The target was an SCPU domain-containing protein from Acinetobacter, possibly just one domain of it. Its binding site consisted of a β-strand, the loops at either end and a nearby tryptophan.

Target sequence: MNKMTQAALAALVLGACSTAVMAGEEGRPNQDRGCNTGSCTGSIPIVVKVPKRCMLKIDTPSIALGDGETETGRFSVGANANYNLLVDTVNRVGTSATTRSEAKSGSNAVGITVETRLAGSSHLIKLNEQKNDITPGRGGWNSYNVSVKSDYVGISKPAGNYSDKLNITVTL

Starting design, a 79-residue minibinder: NSDLPNVELDNSGGELTDEMIRRAVRAALRKARALGLPANLIMRFKHGGLPVASGMEVFPDETPQEVFQEFLRMVKELP

Folding the sequences together gives this model.
């Protein structure tokens, strides 16, 4: 057995080739080589590209409440693929996922509880807790309710306007 | 997706003009083409007085007009 005999077996590697296989989605079909026995067949691959898309609409641009009160806001997420959602406040309490934040005025703070839920769901989304692989809603849209409750402070805190901000991030 | 390069236009104070959109689209395409990867085009604006943020993938083999028209269509579909 000599080296050329092994080279003839290497020609079988060429049969895995090259132009027939390489004509896939980039180069066009390679399956149209069937002109045998009175039948010719071929194919044209068709590709429709649909890029990933999302939108975030802030339905309630601000939430105002008095101490001890609860108020709600809404935002809507539209997407054509499953998406991830992160909600967080500027003044979140601590470094872990939580519902606690603070409205601040200078060095003074009022505790607040911030709870986000998909409309119609009891499932709580915490601040700084990314929720992954959310299925888009009807027509591609999901609506979210944000509930903000202020702690009772009465006269124990100076008068003023205490503030925080909810940051909403959607990724596909 | 979340690991793709981003191009952002922040016009949170108002509506987008066609020129703002076209400029952002060209920037996203340049970045996608330079990297050989899709880029995320992220735009923040007002629509009907309400804050909106949008994101779309922009592929290196798209044209500026294709991407521009797609963005306009997305805005028309806002609820």

All structures and effects on binding described here were computed, not measured.

The binder's third strand paired with the target's strand. Binder Pro51, Ala53, Gly55 and Glu57 made backbone hydrogen bonds to target Ile58, Leu56, Cys54 and Lys52, respectively. Binder Asp61 and Glu70 formed salt bridges with target Lys49 and Arg53, while binder Met74, Leu78 and Pro79 covered a hydrophobic patch formed by target Met55 and Trp141. Each variant was built on the best design so far, and its mutations were kept only if it came out ahead.

## Variant 1

Asp61Trp/Val75Ala scored far below the starting design. Loop residue Asp61 had paired with target Lys49, a charge interaction that tryptophan cannot reproduce, while Val75 in helix 2 had only grazed target Met55. Losing the salt bridge was a plausible cause, but no reliable complex was predicted.

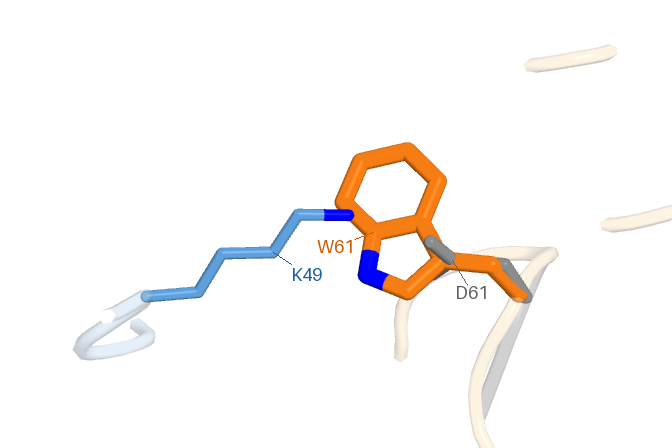
Asp61Trp overlaid on the earlier pose near target Lys49, with the old side chain gray, the new one orange and the target blue. Here and below, any dashes link polar atoms that lie close in one sampled model; the text follows the consensus of the predictions, so the two can differ.

## Variant 2

Leu50Ile/Glu57Arg/Met74Leu/Leu78Arg was a much poorer predicted binder, with no dependable placement on the target. Binder Glu57 had lain against target Lys52, and binder Leu78 against target Met55 and Trp141. The arginines may have brought unwelcome positive charge to a basic site and a hydrophobic patch, although the two conservative mutations also altered contact residues.

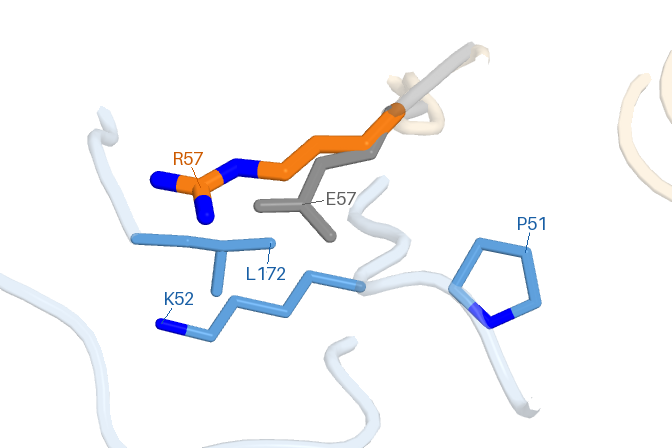
Glu57Arg superimposed on the earlier pose, with target Pro51, Lys52 and Leu172.

## Variant 3

Glu57Asp/Glu70Asp came out behind in the prediction. Both mutations preserved the charge but removed one methylene group. The new contacts were uncertain, but shorter side chains might have reached target Lys52 from the strand, and target Arg53 from helix 2, less easily.

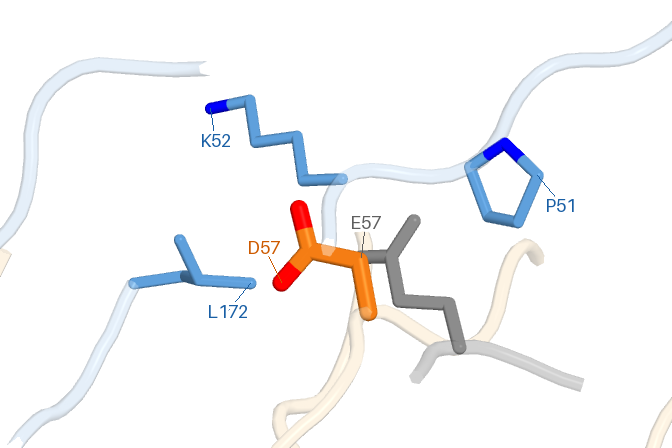
Glu57Asp beside target Pro51, Lys52 and Leu172.

## Variant 4

Val52Ala/Ala53Pro/Glu57Asp/Met74Lys was predicted to be strongly deleterious and gave no trustworthy complex. Proline lacks an amide hydrogen, so it could have disrupted the backbone pairing of binder Ala53 with target Leu56. The variant also trimmed the valine lying against target Lys57 and put a positive charge where binder Met74 had touched target Arg53 and Met55.

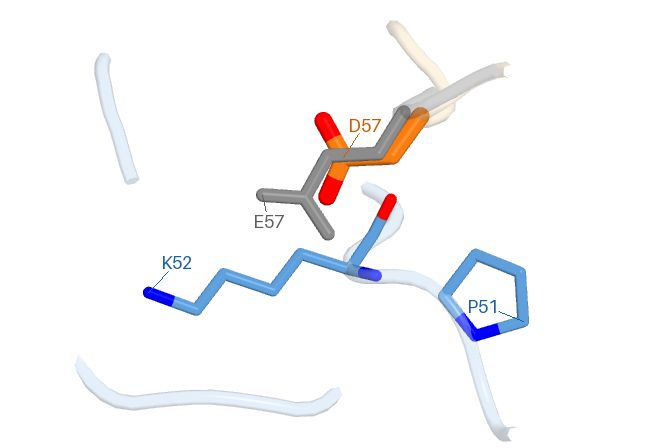
Glu57Asp laid onto the earlier pose, with target Pro51 and Lys52.

## Variant 5

With Val52Tyr/Gly55Trp/Glu57Phe/Val75Met, the design scored far below the start. Three aromatic rings entered the pairing strand, at positions that had met target Lys57, Cys54 and Lys52. Their combined bulk may have been hard to accommodate, though the modelled complex was too uncertain to tell.

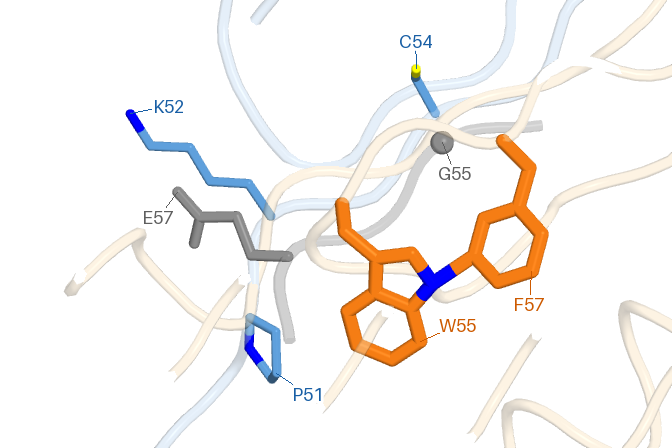
Glu57Phe and Gly55Trp overlaid on the earlier pose, with target Pro51, Lys52 and Cys54.

## Variant 6

Gly55Ala/Glu57Asp/Glu70Lys/Glu77Leu made a poorer predicted binder whose position remained unresolved. Charge reversal was one suspect, since lysine replaced the glutamate paired with target Arg53. The two strand mutations could also have contributed, whereas binder Glu77 had only brushed target Trp141.

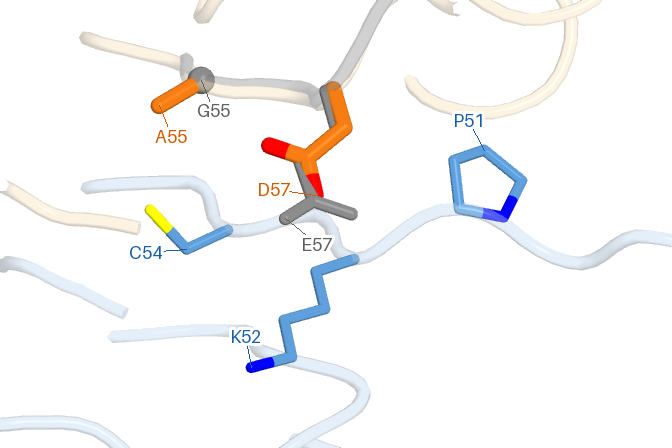
Glu57Asp and Gly55Ala near target Pro51, Lys52 and Cys54.

## Variant 7

Asp3Asn/Ser12Pro/Gly48Asp/Gly55Leu fell far behind in the prediction. The first three mutations lay in loops without lasting target contacts. Binder Gly55 had bonded to target Cys54 through its backbone, which leucine can also do. With no credible new complex, the contacts did not explain the loss.

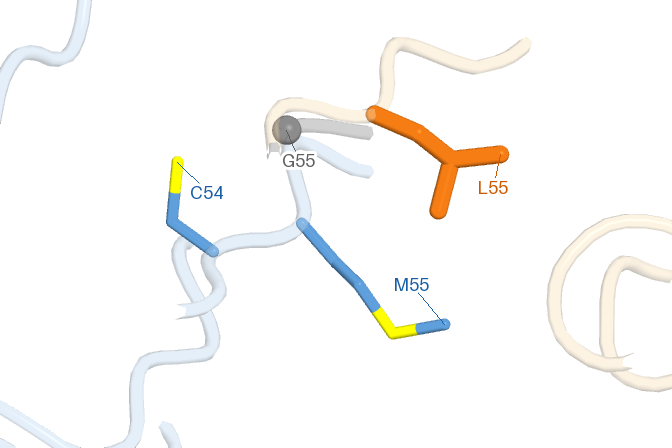
Gly55Leu next to target Cys54 and Met55.

## Variant 8

Pro5Ala/Ser12Pro scored far above the starting design and became the best design so far. Neither loop position made persistent target contact before or after, so the contacts offered no explanation. Because proline restricts the backbone, removing one and adding another might have changed the binder's own conformational preferences.

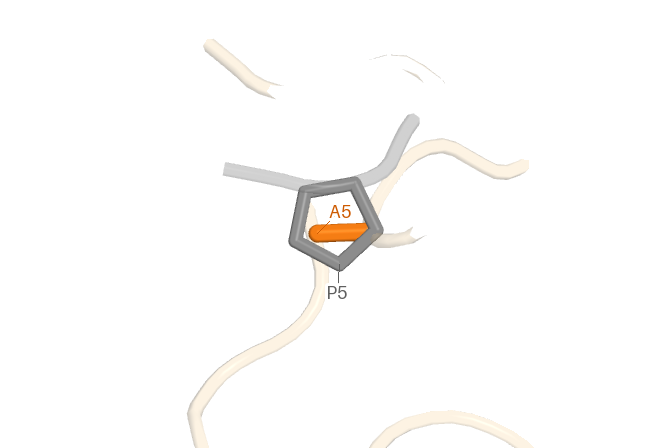
Pro5Ala, with no target residue close enough to be drawn.

## Variant 9

Ala53Leu/Glu57Tyr/Asp61Ala/Met74Phe was a much poorer predicted binder than variant 8 and could not be placed reliably. It removed the acidic side chains beside target Lys52 and Lys49, and added bulk near target Leu56 and Met55. Either weaker charge complementarity or crowding could have been responsible.

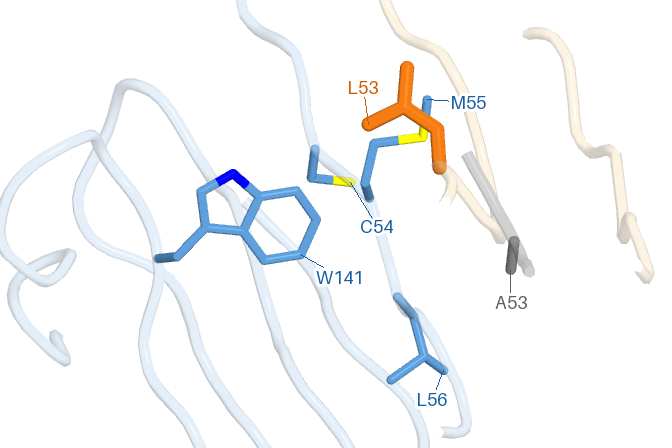
Ala53Leu superimposed on the earlier pose, with target Cys54, Met55, Leu56 and Trp141.

## Variant 10

The prediction put Glu57Asp/Asp61His/Glu66Gln/Glu70Asp far behind variant 8, without a clear binding arrangement. It repeated the shortened acids of variant 3 and removed two negative charges. Binder Glu66 had no regular partner, but binder Asp61 had paired with target Lys49, so both salt bridges may have suffered together.

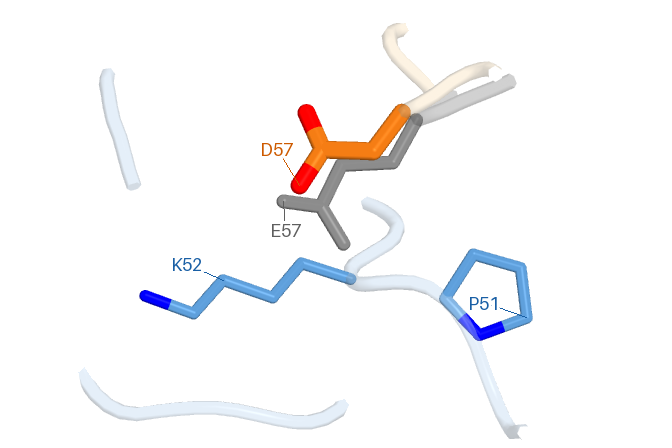
Glu57Asp alongside target Pro51 and Lys52.

## Variant 11

Leu50Met/Ala53Lys/Phe59Met/Glu70Asp was predicted to be highly deleterious. Binder Leu50 had rested against target Asp59 and Pro61, and binder Phe59 against target Lys49 and Pro51, so both ends of the interface were mutated. Adding a lysine near a basic strand and shortening the partner of target Arg53 may also have hurt, but the new contacts could not be established.

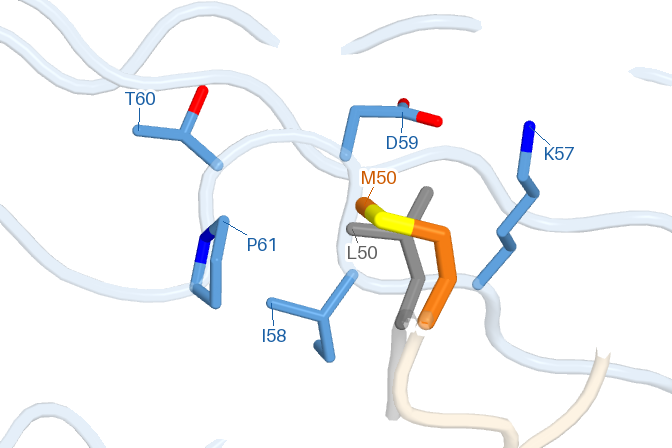
Leu50Met with target Lys57, Ile58, Asp59, Thr60 and Pro61.

## Variant 12

Pro51Phe/Ala53Ile/Gly55Val/Glu70Asp scored far below the best design so far and yielded no convincing complex. It enlarged three residues whose backbones had bonded to target Ile58, Leu56 and Cys54, possibly disturbing the strand pairing. Every variant containing Glu70Asp came out behind, although that mutation was never tested alone.

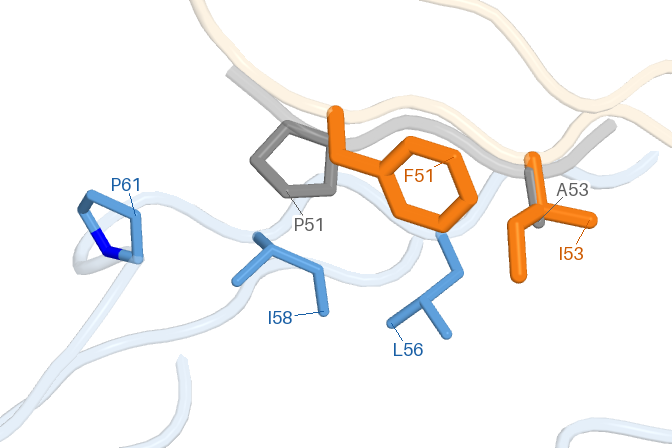
Pro51Phe and Ala53Ile near target Leu56, Ile58 and Pro61.

## Variant 13

Leu37Glu/Gly48Asp/Gly55Leu/Phe59Met was a better predicted binder than variant 8, and all four mutations were carried forward. Binder Leu55 kept the backbone bond to target Cys54, while binder Met59 touched target Pro51 but lost the phenylalanine's contact with target Lys49. The new loop acids found no lasting partners, though their charge may have suited the basic site.

Gly48Asp and Gly55Leu had also appeared in variant 7, and Phe59Met in variant 11. A losing combination therefore did not rule out its individual mutations.

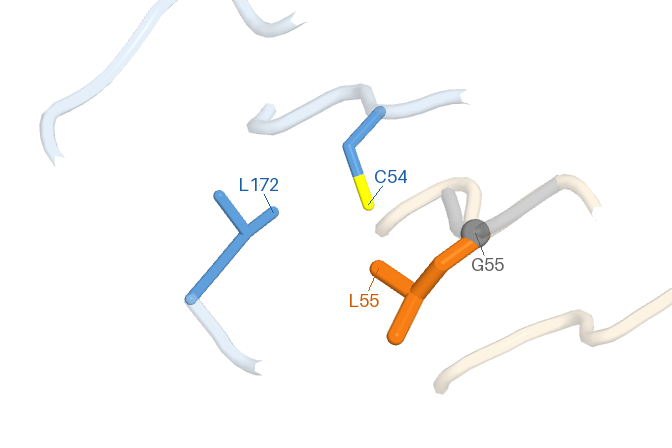
Gly55Leu beside target Cys54 and Leu172.

## Variant 14

Lys31Glu/Ala34Glu/Leu55Met/Gln65Glu came out ahead of variant 13 in the prediction and replaced it. Binder Met55 retained the backbone bond and added packing against target Lys52, Cys54 and Leu172. Its long, unbranched side chain apparently reached a surface that leucine had not. The three helix glutamates made no consistent target contacts but could have added long-range attraction, so methionine alone could not be credited.

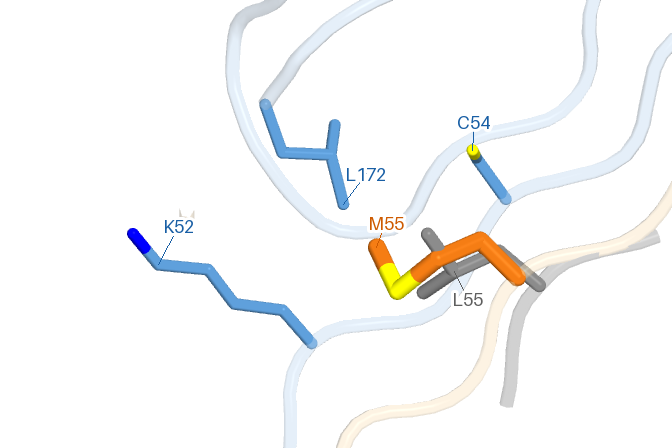
Leu55Met with target Lys52, Cys54 and Leu172.

## Variant 15

Asp61Ser/Glu62Trp/Glu66Asp/Met74Leu scored far below variant 14, and the binder shifted on the target. Binder Ser61 lost the salt bridge to target Lys49, and binder Glu70 no longer packed against target Arg53. Binder Leu74 still touched target Arg53 and Met55, while binder position 66 remained without a partner. Added packing of binder Trp62 against target Pro51, and of binder Pro79 against target Lys57, seemingly did not make up for the losses.

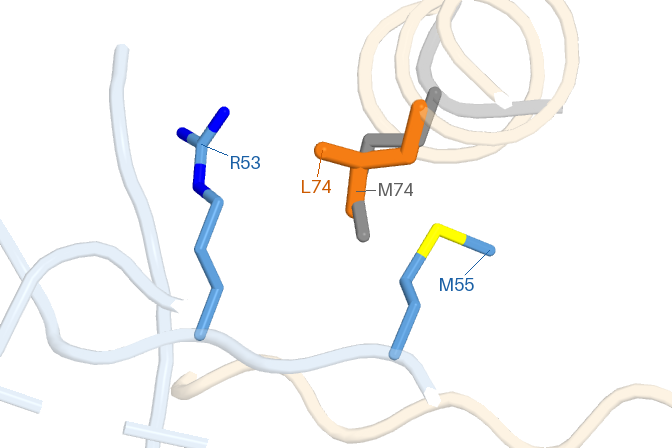
Met74Leu near target Arg53 and Met55, with the old binder laid onto the new pose.

## What the predictions favored

Variant 14 was the best design overall and a far better predicted binder than the start. It carried Pro5Ala/Ser12Pro/Lys31Glu/Ala34Glu/Leu37Glu/Gly48Asp/Gly55Met/Phe59Met/Gln65Glu, and its interface was modelled with confidence.

Final design: NSDLANVELDNPGGELTDEMIRRAVRAALREARELGEPANLIMRFKHDGLPVASMMEVMPDETPEEVFQEFLRMVKELP

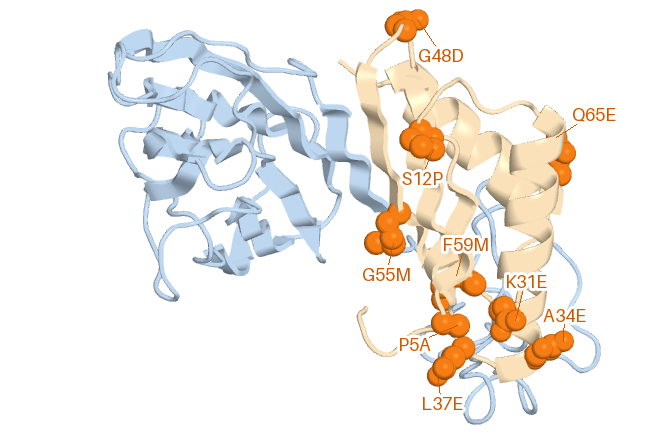
The final complex, with the target pale blue, the binder pale orange and the side chains that differ from the start as orange spheres.

The predictions favored a strand paired with the target's backbone through binder positions 51, 53, 55 and 57. In the best design these held proline, a small alanine, a flexible methionine reaching target Leu172, and a glutamate against target Lys52. Binder Asp61 and Glu70 supplied acidic partners for target Lys49 and Arg53. Hydrophobic binder residues did the remaining packing, with Leu50, Val52 and Met59 along the site and Met74, Leu78 and Pro79 over target Met55 and Trp141. Away from the interface, gains accompanied a relocated loop proline and added negative charge.

The predictions disfavored variants that removed or shortened the interface acids, brought lysine or arginine into the interface, or put a new proline or aromatic rings into the pairing strand. Since every variant combined mutations, these were patterns to avoid, with the effect of each single substitution left open.